# Editing a minibinder against a bacterial protein-tyrosine-phosphatase

The target was a protein-tyrosine-phosphatase from Pseudomonadota, possibly one domain of a larger protein. Its site comprised a hydrophobic patch, formed by the C-terminal helix, nearby strands and the N-terminus, with charged residues around it.

Target sequence: MMNNLLVICIGNICRSPMAQGLLHKAFPDKTIRSAGIDALVGYPADPHSIQIMQEQGIDISGHRAQRLTDRMVREADLILTMDTEQKRYIEKNYPAAKGKVLRSGEFGDFDIPDPYQQDMSSFRQTYRLISQGMAELARKIVQIG

Starting binder sequence: QSLFERLLAIYRAFLRRRRRRGRDDDDDEEDEIIRLFQEEFGGISESFARLVIIILKSYIREQQ

The 64-residue binder engaged this site mainly through its third helix, which ran from target Phe107 and Lys140 toward target Met1 and Asp77. Each mutant was made from, and compared with, the best design so far, termed the template. All structures and binding effects described here were computed predictions, not measurements.

## Phe48 to Asp and Ser58 to Ala

In helix 3, Phe48 lay against target Lys140, Gln143 and Ile144, while Ser58 hydrogen-bonded to target Asp77 and the Met2 backbone. With Asp and Ala in their places, the mutant was predicted to bind better and became the template. Asp48 formed a salt bridge with target Lys140, and Ala58 still touched Asp77. The charge pair may have outweighed the lost hydrogen bonds, although neither edit was tested alone.

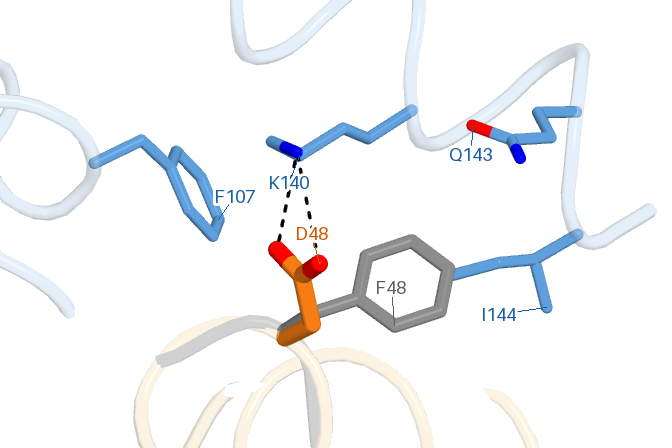
Phe48 to Asp (old side chain gray, new orange), with target Phe107, Lys140, Gln143 and Ile144 in blue. Throughout, dashed lines are the polar contacts of just the one model drawn; a bond that most other predictions lack is treated as absent in the text.

## Phe4 to Val, Ala58 to Phe and Arg61 to Trp

Phe4, in helix 1, touched target Met1, while Ala58 and Arg61 met target Asp77, the latter through a salt bridge. Predicted binding was far weaker with Val, Phe and Trp at these positions. The mutant could not be placed reliably on the target, so crowding around Asp77 remained only a conjecture.

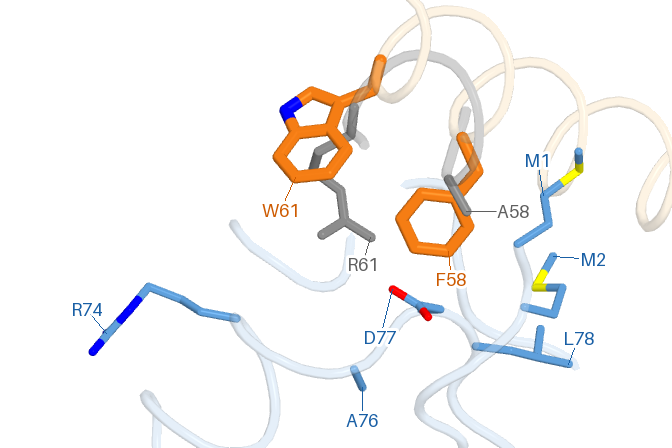
Ala58 to Phe and Arg61 to Trp, with target Met1, Met2 and Asp77.

## Leu51 to Phe and Tyr59 to Phe

Leu51 sat among target Leu102, Phe107, Leu137, Lys140 and Ile144, and Tyr59 touched target Met1. Changing both to Phe gave a poorer predicted binder. Phe59 kept its contact, but Phe51 lost target Leu102, Leu137 and Ile144 while gaining Ile141, suggesting that the rigid ring fitted less well.

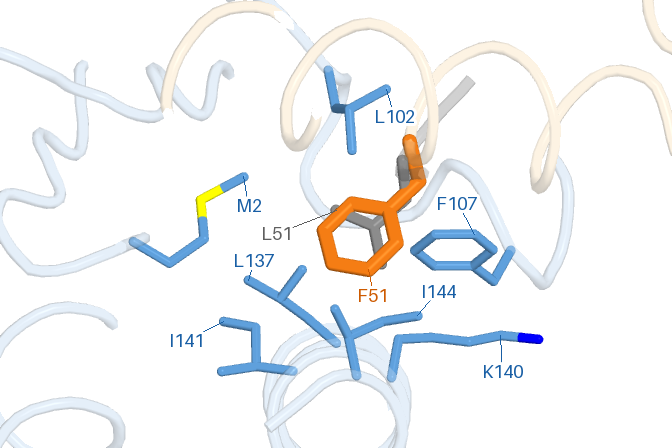
Leu51 to Phe, with target Leu102, Phe107, Leu137 and Ile141.

## Val52 to Trp and Arg61 to Ala

Trp replaced Val52, which rested on target Ile144, and Ala replaced Arg61, the partner of target Asp77. These edits were expected to reduce affinity. Trp52 found no new partner, the salt bridge disappeared, and binder Leu51 lost target Leu102 and Leu137, perhaps displaced by its bulky neighbor.

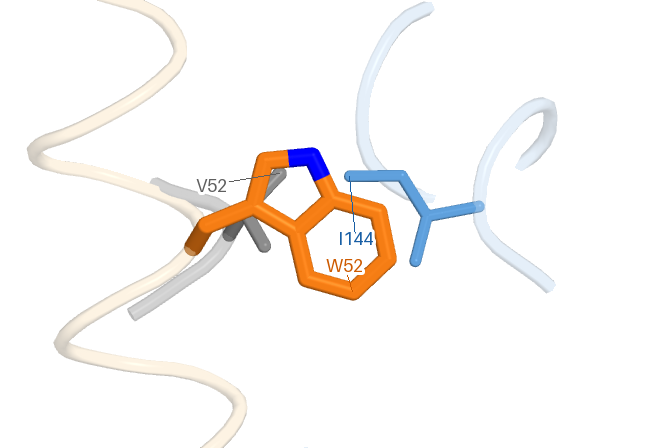
Val52 to Trp, with target Ile144.

## Ile44 to Phe and Ile55 to Met

Loop residue Ile44, which had no lasting target contact, became Phe; Ile55, which touched target Met1, Met2 and Ile144, became Met. Predicted binding was stronger, and both edits were kept. Met55 retained those partners and also reached target Ile141, while binder Phe4 regained target Ile144. Since Phe44 made no consistent contact, methionine's flexible reach was the likelier explanation.

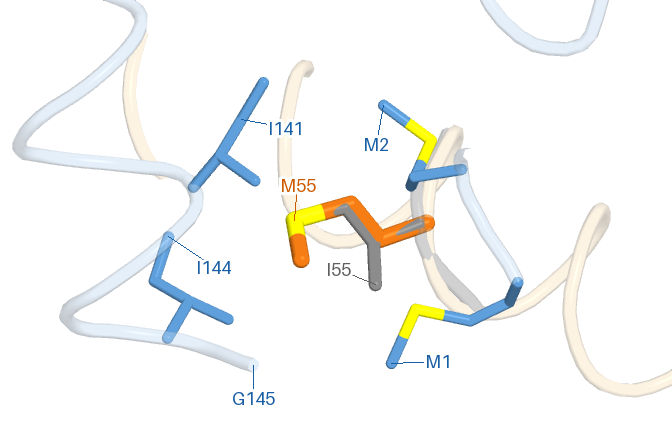
Ile55 to Met, with target Met1, Met2, Ile141 and Ile144.

## Phe4 to Ala, Met55 to Val and Glu62 to Asp

Phe4, Met55 and Glu62 all touched target Met1, with Glu62 also hydrogen-bonding to its backbone. Shortening them to Ala, Val and Asp was expected to hurt. The hydrogen bond survived, but all three lost their packing against Met1, and Val55 fell short of target Ile141. Less nonpolar surface was probably buried.

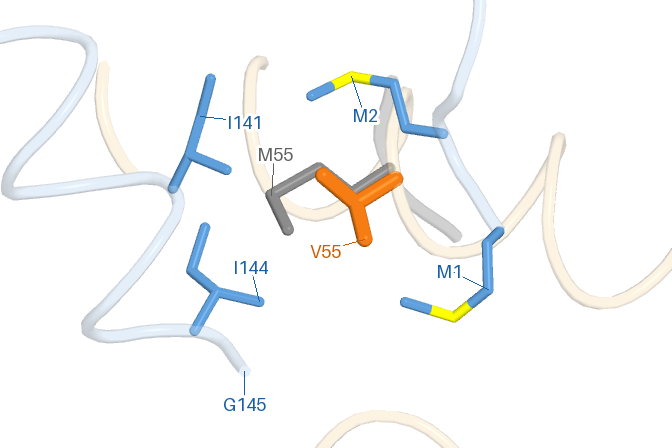
Met55 to Val, with target Met1, Met2, Ile141 and Ile144.

## Asp48 to Glu and Met55 to Leu

Asp48 paired with target Lys140, and Met55 spanned target Met1, Met2, Ile141 and Ile144. The mutant carrying Glu and Leu was predicted to bind worse. Glu48 preserved the salt bridge and added target Phe107, whereas Leu55 lost Met1 and Ile141, which suggested that leucine's shorter reach was the cost.

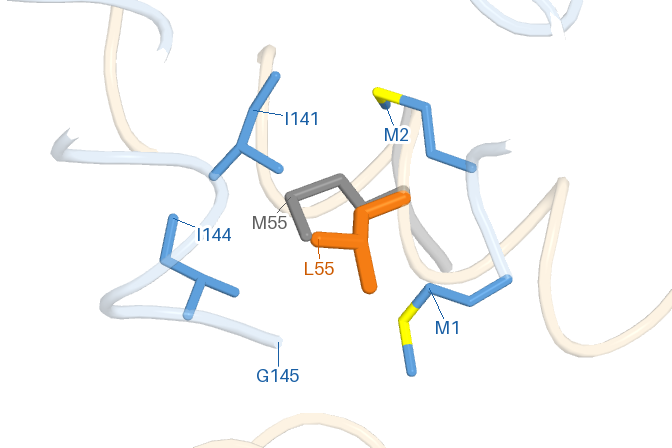
Met55 to Leu, with target Met1, Met2, Ile141 and Ile144.

## Leu51 to Tyr and Ala58 to Ser

Tyr replaced Leu51 in the hydrophobic patch, and Ser replaced Ala58 beside target Asp77. Predicted binding weakened. Tyr51 hydrogen-bonded to the target Gly145 backbone and Ser58 to Asp77, but binder Phe4, Ile54 and Met55 lost target Ile144, Met2 and Ile141, respectively. The new bonds apparently did not repay the disturbed packing.

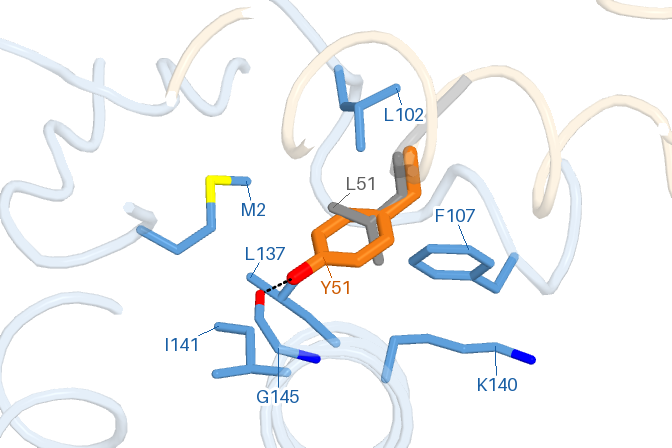
Leu51 to Tyr, with target Met2, Phe107, Ile141 and Gly145.

## Leu51 to Tyr and Ile54 to Val

The same Leu51 edit was combined with Val in place of Ile54, which touched target Met2, Leu78, Lys100 and Leu102. This was a poorer predicted binder than the template. Val54 kept those partners, but Tyr51 again reached target Ile141 while binder Met55 lost it, suggesting competition for the same space.

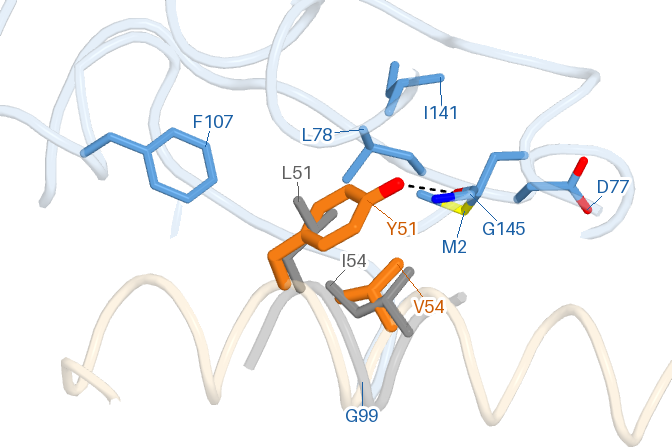
Leu51 to Tyr and Ile54 to Val, with target Met2, Leu78, Ile141 and Gly145.

## Phe4 to Tyr and Arg50 to Lys

Phe4 contacted target Met1 and Ile144, while Arg50, in helix 3, only grazed target Leu102 and Glu106. Substituting Tyr and Lys was expected to reduce affinity. Lys50 remained peripheral, and Tyr4 kept only a faint contact with Ile144, perhaps because its hydroxyl was ill suited to these nonpolar neighbors.

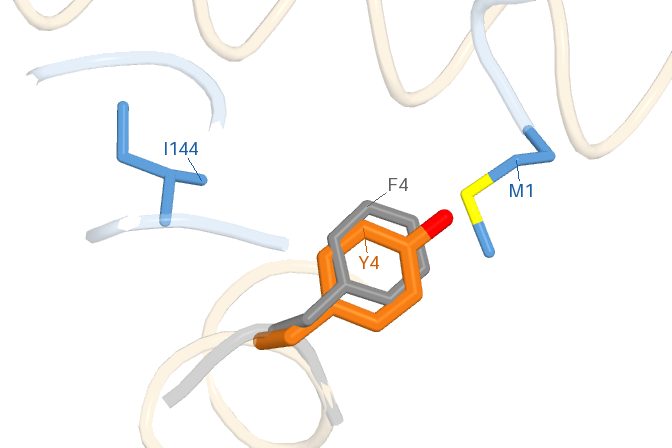
Phe4 to Tyr, with target Met1 and Ile144.

## Leu51 to Phe, Ala58 to Ile and Arg61 to Lys

Leu51, in the hydrophobic patch, became Phe, while Ala58 and Arg61, both against target Asp77, became Ile and Lys. The mutant was predicted to bind far worse. Phe51 and Ile58 both reached target Met2, but Phe51 lost target Leu102, binder Met55 lost target Ile141, and Lys61 formed no salt bridge. Crowding may have compounded the missing charge pair.

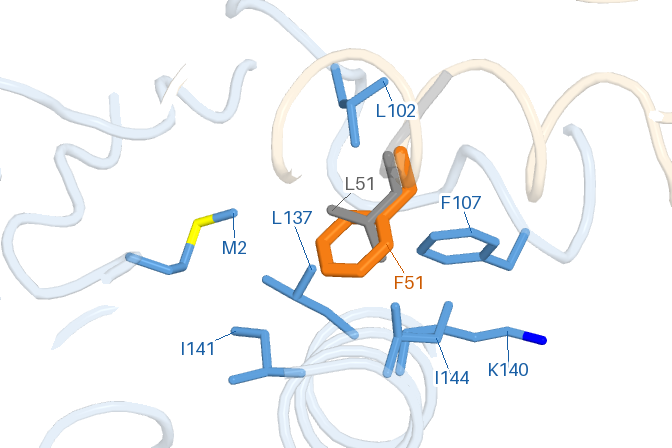
Leu51 to Phe, with target Met2, Leu102, Phe107 and Ile141.

## Val52 to Leu and Glu62 to Met

Val52 touched target Ile144, and Glu62 held the target Met1 backbone. Replacing them with Leu and Met was expected to hurt greatly. Each new side chain merely brushed its partner. Methionine could not reproduce the carboxylate's hydrogen bond, and leucine was possibly too large to settle against Ile144.

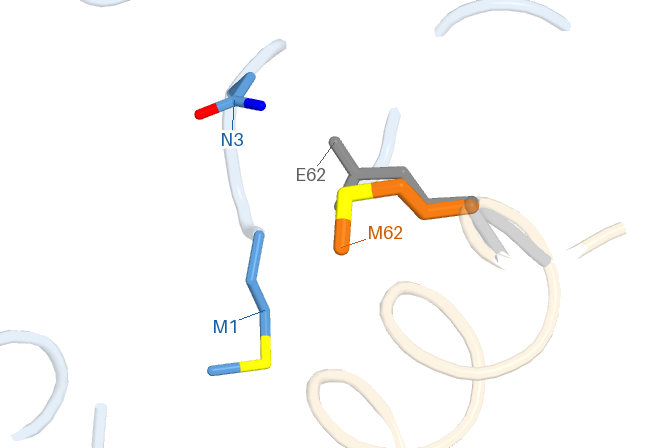
Glu62 to Met, with target Met1 and Asn3.

## Leu7 to Ala, Asp28 to Glu and Val52 to Ala

Ala replaced both Leu7 in helix 1, which skimmed target Ile144, and Val52, which leaned on it; Asp28 in helix 2, without a regular target partner, became Glu. The result was a better predicted binder and the new template. Ala52 still met Ile144, now joined by binder Leu3 and Phe44 in place of Phe4, and Leu51 gained target Ile141. The smaller side chains may have permitted a closer fit, though their effects were not separated.

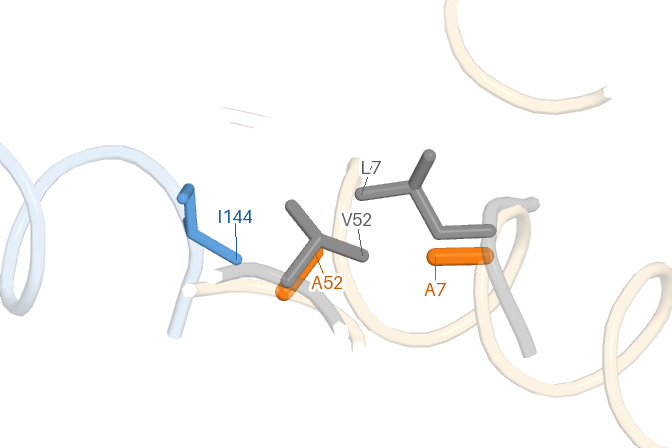
Val52 to Ala and Leu7 to Ala, with target Ile144.

## Gly42 to Pro, Ile53 to Arg and Ile60 to Val

Gly42 in the loop and Ile53 and Ile60 in helix 3 had no persistent target contacts. With Pro, Arg and Val there, predicted binding was essentially unchanged, and the template was retained. Of the three, only Arg53 engaged the target, through a hydrogen bond to the Gly99 backbone that may have offered little over bonding to water.

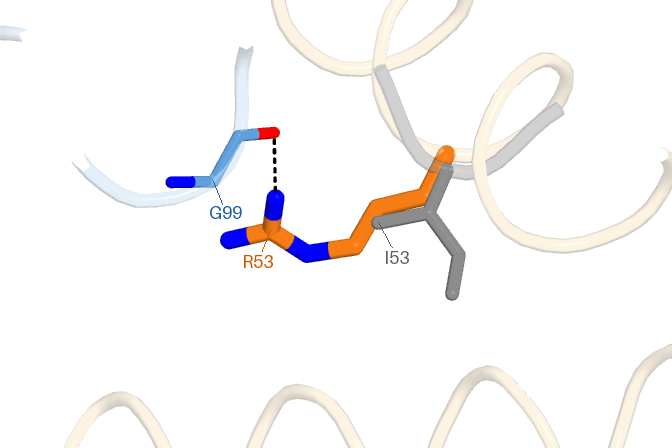
Ile53 to Arg, with target Gly99.

## Leu3 to Ala and Ala58 to Gly

Binder Leu3, in helix 1, touched target Ile144, and Ala58 touched target Asp77. Trimming them to Ala and Gly was expected to reduce affinity sharply. Both contacts vanished, as did that of binder Ala52 with Ile144. Besides removing packing surface, glycine may have destabilized helix 3.

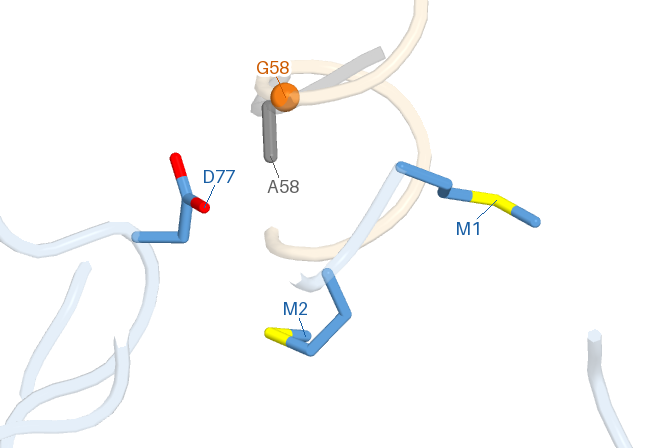
Ala58 to Gly, with target Met1, Met2 and Asp77.

## Leu51 to Phe, Ala52 to Leu and Glu62 to Ser

Leu51 occupied the hydrophobic patch, Ala52 met target Ile144, and Glu62 hydrogen-bonded to target Met1 and Asn3. Introducing Phe, Leu and Ser made predicted binding far weaker. Phe51 kept leucine's partners, but Ser62 disengaged, Leu52 scarcely met Ile144, and binder Leu3 and Phe44 lost it. Bulk at position 52 and the missing hydrogen bonds plausibly both contributed.

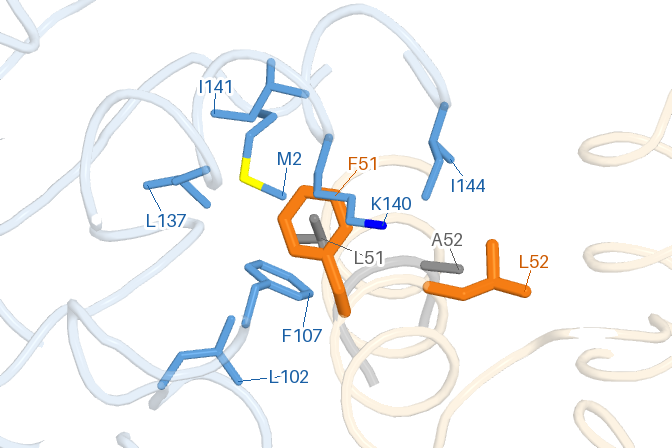
Leu51 to Phe and Ala52 to Leu, with target Leu102, Phe107, Lys140 and Ile144.

## The resulting design and the target's preferences

The best design carried Leu7 to Ala, Asp28 to Glu, Ile44 to Phe, Phe48 to Asp, Val52 to Ala, Ile55 to Met and Ser58 to Ala. It was predicted to bind far better than the starting binder, with a confidently modelled interface.

Final binder sequence: QSLFERALAIYRAFLRRRRRRGRDDDDEEEDEIIRLFQEEFGGFSESDARLAIIMLKAYIREQQ

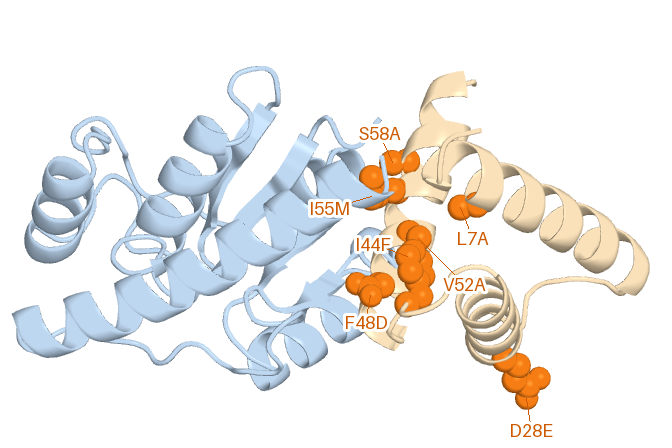
The final complex, with the target pale blue, the binder pale orange and side chains that differ from the start as orange spheres.

Because every mutant combined edits, preferences at single positions remained inferences. At the center, the predictions favored aliphatic binder side chains: Leu51 against target Leu102, Phe107 and Leu137, Ile54 against target Leu78, and a long, flexible Met55 reaching target Ile141. They favored alanine at positions 52 and 58, with nonpolar Leu3, Phe4 and Phe44 covering target Ile144 and Met1. At the edges, they favored an acidic residue 48 for target Lys140, Arg61 for target Asp77, and Glu62 for the target's N-terminus.

Poorer predicted binders carried aromatic rings at 51, residues larger than valine at 52, branched chains at 55, glycine or bulk at 58, or replacements for Phe4, Arg61 or Glu62. Overall, the predictions favored preserving close hydrophobic packing over adding hydrogen bonds that disturbed it.